Antibody Fv design against bacterial small ribosomal subunit protein bS16

Target, bS16: MATVIRLTRVGRKKKPFYRIVVTDSRKRRDGGWIESIGYYNPLNPDFKNINKERLDYWIGVGAKMSDRVKEITK

Starting Fv, numbered sequentially along each chain: VH: EVQLVESGGGLVQPGGSLRLSCAASGYTFSPSLIHWVRQAPGKGLEWVARVDPYDGSTSYNQKFKGRFTLSVDNSKNTAYLQMNSLRAEDTAVYYCARDALFWWGQGTLVTVSS VL: DIQMTQSPSSLSASVGDRVTITCRSSQSIDSGDYYSYLHWYQQKPGKAPKLLIYTTSKLESGVPSRFSGSGSGTDFTLTISSLQPEDFATYFCSQGDTSSATFGQGTKVEIK

Structure prediction before any mutation:
Amino acid sequence: MATVIRLTRVGRKKKPFYRIVVTDSRKRRDGGWIESIGYYNPLNPDFKNINKERLDYWIGVGAKMSDRVKEITK
Amino acid sequence: EVQLVESGGGLVQPGGSLRLSCAASGYTFSPSLIHWVRQAPGKGLEWVARVDPYDGSTSYNQKFKGRFTLSVDNSKNTAYLQMNSLRAEDTAVYYCARDALFWWGQGTLVTVSS
Amino acid sequence: DIQMTQSPSSLSASVGDRVTITCRSSQSIDSGDYYSYLHWYQQKPGKAPKLLIYTTSKLESGVPSRFSGSGSGTDFTLTISSLQPEDFATYFCSQGDTSSATFGQGTKVEIK
């Protein structure tokens, strides 16, 4: 059981908007989360918001970023 | 610092209405969920509802069917709980909480007294 | 709906005692295709609940290491290894995620 930072799809929207969420690795991608720390629009990558303070906190306590989150936060 | 501050509680007669506010600060409001949880005096915690500020979607504990309505105002970083047709059993401290109930406000007391 | 049943409802203990509180869910919350988060909270009179343990066994930042959580399936436990004066409070478990939550009825830990 590991804490991960990954993307989850926004609700019923037909466009791919994502939340950046802290979750348990056993949760399905679109399952619930512990904390939401931002959002990302893959169709407009400049349109993103990441709470850097919360990101650093979770990394500091051992959370692992998915490859997609690593790419977004470069 | 993440802060959630509830307001709008008070004394109301049975059948009355109140609107509670949950003002949020210290984080970006729209990507995180806001829940309402209540606690009757000397009793346990009861989940009331949640709202997603991103798209306005809501989910309610069926126990409160039709009497309580959540909404958000993203320009004020505030969620609202509209409570109608209040009854004595609705007397409680009402808390707002964020995401998976990680952060909690200090609560606002609603007293429904005949 | 998943109901959470906590036991005991109250207990009396002395400083230094080991205290164990249990929660039982009406169905499994960590097996197969279903998984929800089990959290433990401390609440003192007139205060909001304070998160102690998240996702069964992970200690929230700033919470003393004398607190620990364990369990699986339907049976979950909060343990205080050596009770301190500031630990006299009411403790709640919860299960849920971002869509809803349910809570145990609470366990009051009192000074003997």
């Amino acid at each position: 059981m590991a804490t991960v930072i990954r993307l989850t799809r926004v609700g019923r929207k037909k466009k791919p908007f994502y939340r950046i969420v802290v979750t348990d690795s056993r949760k399905r991608r679109d399952g619930g989360w512990i904390e939401s720390i931002g959002y990302y629009n893959p169709l407009n990558p400049d349109f993103k918001n990441i709470n850097k303070e919360r990101l650093d906190y979770w990394i500091g306590v051992g959370a692992k970023m998915s490859d997609r989150v690593k790419e977004i936060t470069k | 610092e993440v802060q959630l501050v509830e307001s709008g509680g008070g004394l109301v007669q049975p059948g009355g209405s109140l609107r509670l506010s949950c003002a949020a600060s210290g984080y970006t409001f729209s990507p995180s969920l806001i829940h309402w949880v209540r606690q009757a005096p000397g009793k346990g915690l009861e989940w009331v509802a949640r709202v997603d500020p991103y798209d306005g979607s809501t989910s309610y504990n069926q126990k409160f069917k039709g009497r309580f309505t959540l909404s958000v105002d993203n320009s004020k970083n505030t969620a609202y709980l509209q409570m109608n047709s209040l009854r004595a059993e609705d007397t409680a401290v009402y808390y707002c909480a964020r995401d998976a109930l990680f952060w909690w406000g200090q609560g606002t007391l609603v007293t429904v007294s005949s | 709906d998943i109901q959470m049943t906590q036991s005991p409802s109250s207990l009396s203990a002395s400083v230094g005692d080991r205290v164990t509180i249990t929660c039982r869910s009406s169905q499994s919350i960590d097996s197969g295709d279903y998984y929800s988060y089990l959290h433990w909270y401390q609440q003192k009179p007139g205060k909001a609940p304070k998160l102690l343990i998240y996702t069964t066994s992970k200690l929230e930042s700033g919470v003393p290491s004398r607190f620990s959580g364990s369990g699986s399936g339907t049976d979950f436990t909060l343990t205080i290894s050596s009770l301190q004066p500031e630990d006299f409070a009411t403790y709640f478990c919860s299960q849920g995620d971002t869509s809803s939550a349910t809570f145990g009825q609470g366990t009051k830990v009192e000074i003997k």

All structures and effects on binding described here came from computation, and none was measured in an experiment.

Trial 1. Heavy P31G, heavy D52T and light K58R together were predicted to weaken binding. Heavy P31 in CDR-H1 had rested against target G38 and Y39, with its backbone hydrogen bonded to target R19 and S36. Heavy D52 in CDR-H2 had formed a salt bridge with target R19, and light K58 in CDR-L2 had bonded to the backbone of target M1. The variant could not be placed reliably on the target. Lost charge pairing and a floppier loop were plausible causes, but neither was tested separately.

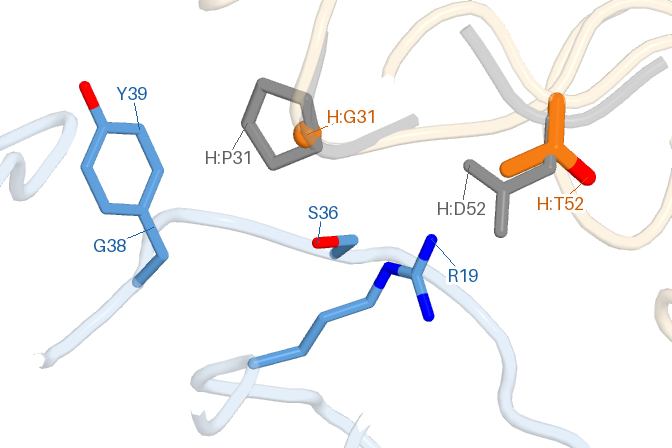
Heavy P31G and D52T near target R19, S36, G38 and Y39, with old side chains in gray, new ones in orange and target residues in blue. These views use one predicted model apiece and draw its polar contacts as dashes; the description keeps to bonds found in a majority of the models.

Trial 2. Heavy Y54F with light A101S made no appreciable difference to predicted binding, and neither was kept. In CDR-H2, heavy F54 lay against target V10 and F17 as the tyrosine had, and also met target R19. The hydroxyl therefore seemed dispensable on this greasy patch. Light position 101 in CDR-L3 had no consistent contact with the target as either residue.

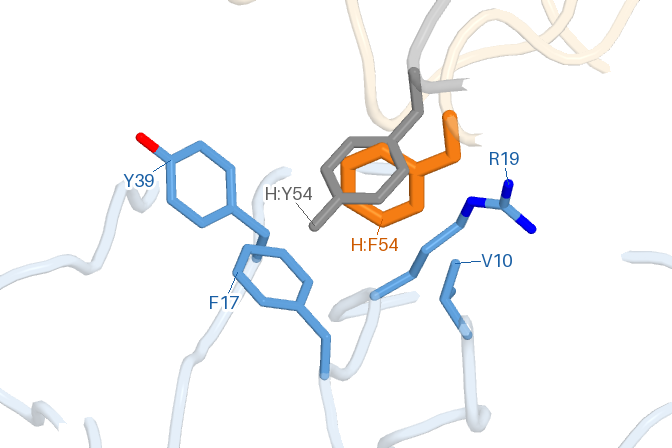
Heavy Y54F with target V10, F17, R19 and Y39.

Trial 3. Light T98S gave a better predicted binder and became the parent sequence. The threonine in CDR-L3 had leaned on the target loop at G32 and W33. Serine gave up the G32 contact but stayed against W33, and it gained hydrogen bonds to the backbone of that residue, including a backbone-to-backbone bond. Removing the methyl group probably let the two loops settle into a better bonding geometry.

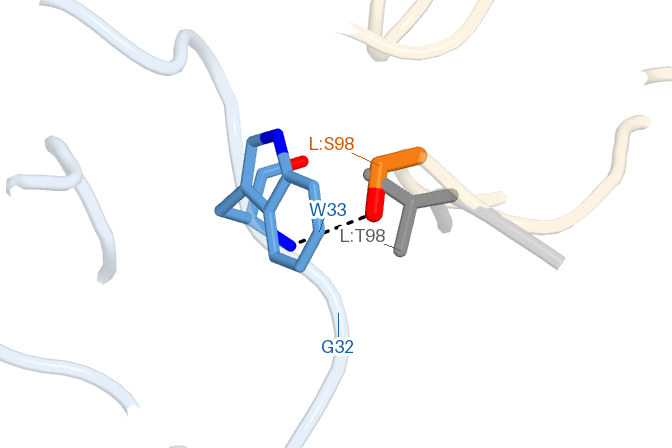
Light T98S beside target G32 and W33.

Trial 4. Light S36I with light D97G was predicted to diminish binding sharply. Light S36 in CDR-L1 had only grazed target K27, whereas light D97 in CDR-L3 had formed a salt bridge with it and touched target G32. No dependable complex emerged for the variant. Removing the lysine's acidic partner while setting a hydrophobic group nearby may have been responsible.

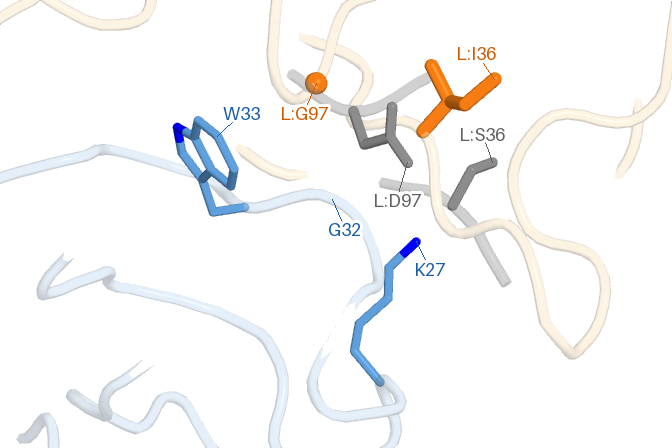
Light D97G and S36I near target K27, G32 and W33.

Trial 5. With heavy D99N and light S98W, the Fv badly underperformed the parent sequence in silico. Heavy D99 in CDR-H3 had lain against target W33 and E35, hydrogen bonding to W33 and to the backbone of target S36. Light S98 had held the backbone of the same tryptophan. The variant's position on the target was uncertain, so its contacts could not be read. An amide has a different hydrogen bonding pattern from a carboxylate, and an indole needs far more room than serine, so either replacement could have disturbed this site.

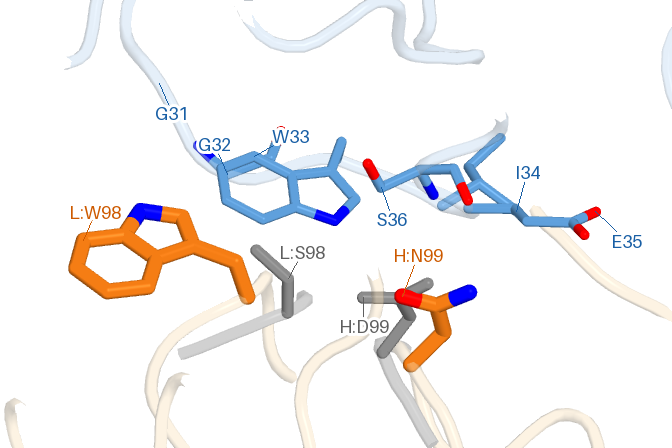
Heavy D99N and light S98W laid onto the earlier design's pose, with target G31, G32, W33, I34, E35 and S36.

Trial 6. Heavy A100L was predicted to be harmless but no help, and was not adopted. The alanine in CDR-H3 had touched target I34 and shared a backbone hydrogen bond with it, while leucine made no lasting target contact. Heavy Y54 also left target V10. In CDR-H1, heavy T28 traded target N49 for N51, and heavy S30 and P31 picked up N49. These gains may have offset the losses.

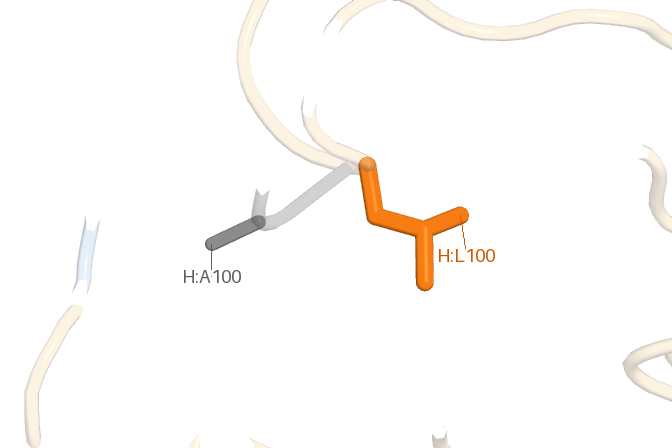
Heavy A100L, with the old binder laid onto the new pose and no target residue close enough to be drawn.

Trial 7. Combining heavy S32Y, heavy D52Y and light S36D produced a much poorer predicted binder. Heavy S32 in CDR-H1 had hydrogen bonded to the backbone of target S36, heavy D52 had paired with target R19, and light S36 had brushed target K27. The modelling did not settle on a trustworthy arrangement. The tyrosines may have crowded the target strands, and as in trial 1, target R19 was deprived of its acidic partner.

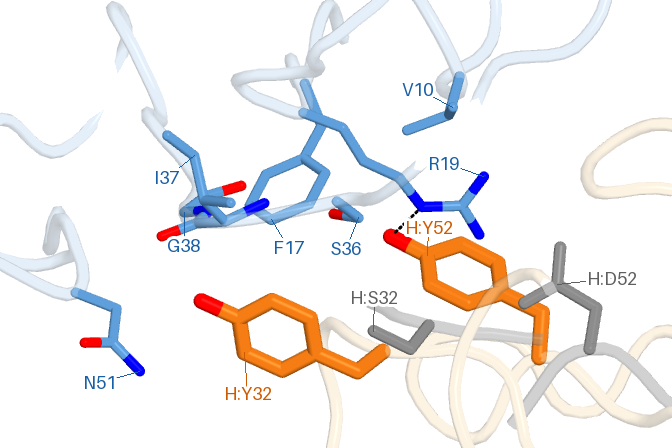
Heavy S32Y and D52Y with target V10, F17, R19, S36, I37, G38 and N51.

Trial 8. Light S36D alone left predicted binding essentially unchanged and was not carried forward. The aspartate turned a marginal contact with target K27 into a salt bridge. That lysine was already paired with light D97, which may explain why another acid added little. The result also pointed to the heavy chain tyrosines as the likelier problem in trial 7.

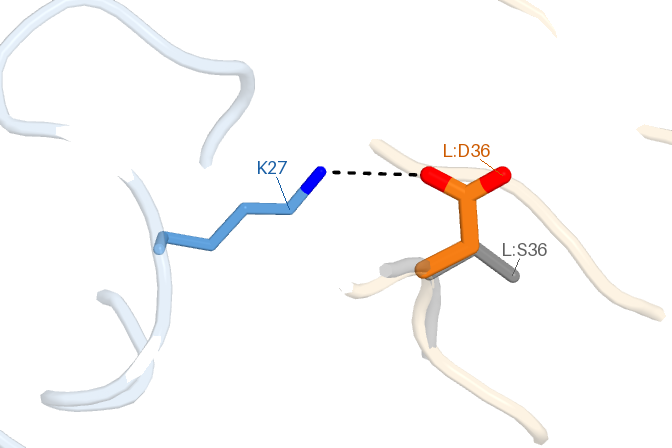
Light S36D next to target K27.

Trial 9. Heavy W103E with light Y37S was predicted to be harmful. Heavy W103 in CDR-H3 had lain against target E35 and R54, and glutamate held neither. Light Y37 in CDR-L1 had nestled among target D24, K27, W33 and I34, hydrogen bonding to target T23 and the backbones of D24 and G32. Serine kept only a faint contact with I34. The Fv shifted, gaining contacts at target G11, F17 and R26 while CDR-H1 lost target N49 and its P31 bond to target S36. Small polar groups apparently could not stand in for this pair of aromatics.

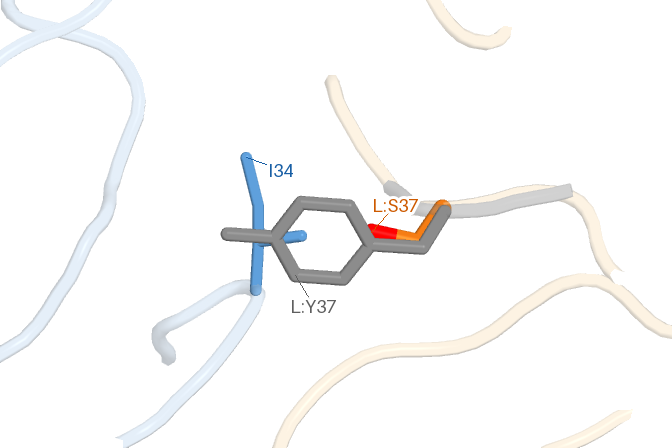
Light Y37S near target I34, with the old binder laid onto the new pose.

Trial 10. Heavy P31I, heavy Y54F and light T55V were together predicted to boost binding greatly, and all three entered the parent sequence. In this parent, heavy P31 had rested only on target G38. Isoleucine stretched along the target strand from S36 to Y39 and kept the backbone bonds to target R19 and S36. Heavy F54 added target G11 to V10 and F17, while light V55 in CDR-L2 met target I34 as threonine had. Heavy S30 gained a backbone bond to target R19, although heavy S32 lost its bond to target S36 and heavy T28 and R98 lost some packing. Broader nonpolar coverage was a likely explanation. Heavy Y54F had shown no benefit in trial 2, but the individual contributions here remained unresolved.

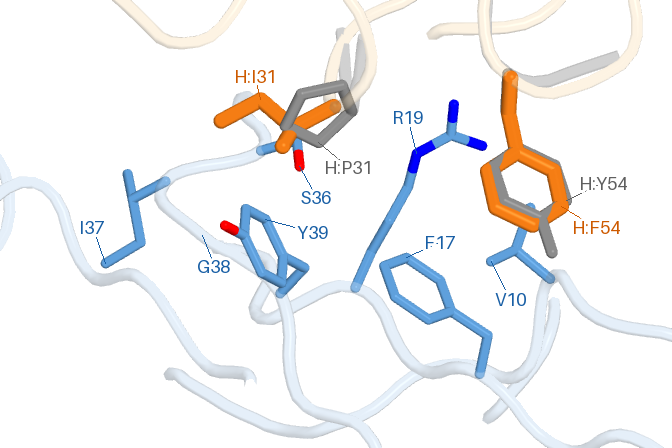
Heavy P31I and Y54F with target V10, F17, R19, S36, I37, G38 and Y39.

Trial 11. A large loss of predicted binding followed heavy L33Q, heavy W103R and light S98I. Heavy L33 in CDR-H1 had sat against target W33, which glutamine hardly reached. Heavy R103 exchanged the tryptophan's contacts with target E35 and R54 for a positive charge close to R54. Light I98 touched target G32 and W33 without the serine's hydrogen bonds, much like the original threonine. Light Y54 gained a bond to target Y57, and light Y37 lost its packing with target D24. A looser grip on W33 and charge repulsion could both have contributed.

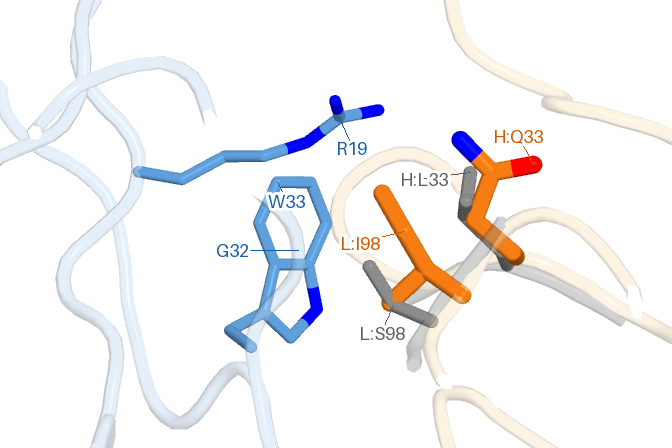
Light S98I and heavy L33Q with target R19, G32 and W33.

Trial 12. Light L59N with light S61R, both in CDR-L2, performed about as well as the parent sequence in silico and was set aside. Light L59 had made no regular target contact, and asparagine only skimmed target Y57. Light S61 had rested on that tyrosine, whereas arginine sat near the like-charged target R54. This pairing seemed to be tolerated, perhaps because arginine is flexible.

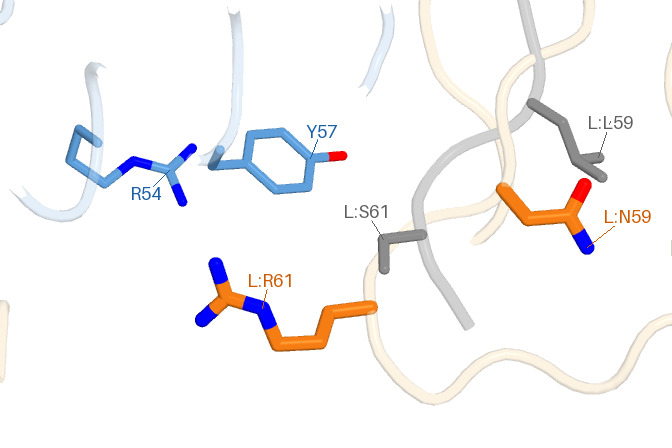
Light S61R and L59N near target R54 and Y57.

Trial 13. On its own, light S61R was predicted neither to strengthen nor to weaken binding, so the parent sequence stood. The serine's contact with target Y57 gave way to glancing contacts with target E53 and Y57, and heavy I31 slipped off target S36. The arginine appeared to find no firm partner on the helix.

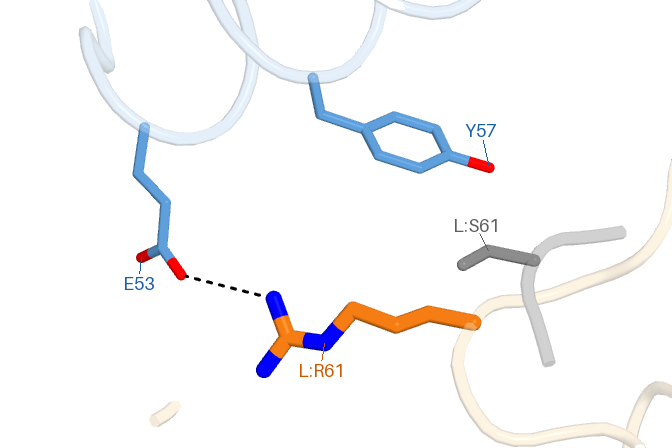
Light S61R with target E53 and Y57.

Trial 14. Light Y54N with light S61R outperformed the parent sequence in silico, and both replacements were kept. The framework residue light Y54 had lain against target W58. Asparagine preserved that contact and added a hydrogen bond to target Y57. Light R61 left Y57 to lie along target E53 and bond to its backbone, despite the nearby target R54. Light K58 gained contact and a hydrogen bond with target V61. Meanwhile, heavy F102 moved from target I34 to E35, and heavy R98 lost its salt bridge to E35 and its bond to target S36. Since S61R alone had been neutral, the smaller asparagine probably let CDR-L2 fit the helix better, possibly with the arginine's help.

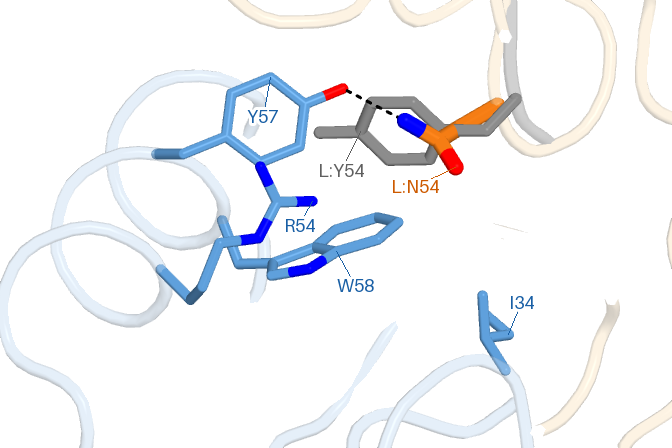
Light Y54N with target I34, R54, Y57 and W58, with the old binder laid onto the new pose.

Trial 15. Heavy D52N with light S98R was predicted to weaken binding severely. The pair removed the charge facing target R19 and replaced the serine bonded to target W33 with a long, positive side chain. No credible bound arrangement was found. This matched earlier losses involving each position, though it did not separate their effects.

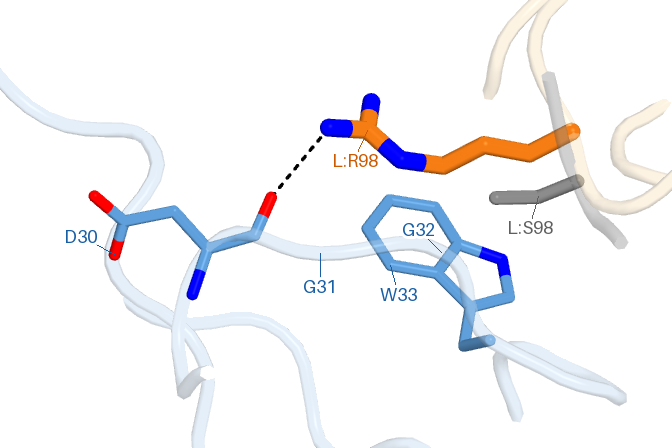
Light S98R near target D30, G31, G32 and W33.

The best design overall came from trial 14 and carried heavy P31I and Y54F with light Y54N, T55V, S61R and T98S. It was a far better predicted binder than the starting Fv, and its interface was modelled with confidence.

Final Fv: VH: EVQLVESGGGLVQPGGSLRLSCAASGYTFSISLIHWVRQAPGKGLEWVARVDPFDGSTSYNQKFKGRFTLSVDNSKNTAYLQMNSLRAEDTAVYYCARDALFWWGQGTLVTVSS VL: DIQMTQSPSSLSASVGDRVTITCRSSQSIDSGDYYSYLHWYQQKPGKAPKLLINVTSKLERGVPSRFSGSGSGTDFTLTISSLQPEDFATYFCSQGDSSSATFGQGTKVEIK

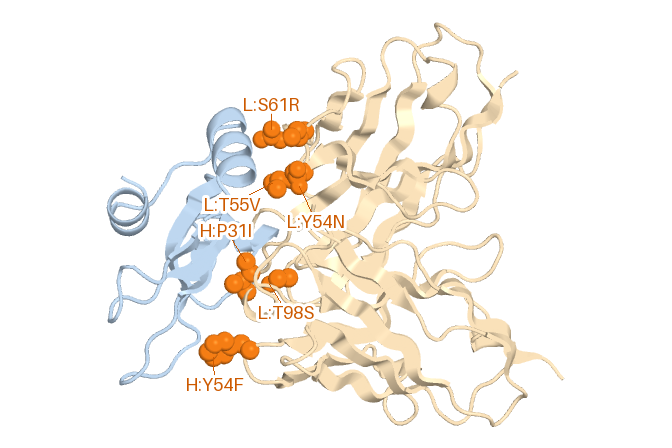
The final complex, with the target in pale blue, the binder in pale orange and side chains that differ from the start as orange spheres.

The predictions favored a binder that surrounded target W33 and the strand following it. Heavy L33 supplied nonpolar contact, heavy D99 and A100 supplied hydrogen bonds, and a small hydroxyl residue at light 98 bonded to the W33 backbone. The aromatic light Y37 linked this region to target T23, D24 and K27. Acids at heavy 52 and light 97 paired with target R19 and K27, while an extra acid at light 36 brought no predicted gain.

Nonpolar side chains suited the neighboring surfaces: isoleucine at heavy 31 against target G38 and Y39, an aromatic ring at heavy 54 against target V10 and F17, and valine at light 55 against target I34 and W58. Along the target helix from E53 to V61, the predictions favored a compact polar residue at light 54, accompanied by arginine at light 61.

The changes to avoid were removing the acids at heavy 52, heavy 99 or light 97, enlarging light 98 or heavy 32, shrinking light 37, making heavy 33 polar, and putting a charge in place of heavy W103. Most of that evidence came from combined replacements, so these were predicted risks rather than individually established effects.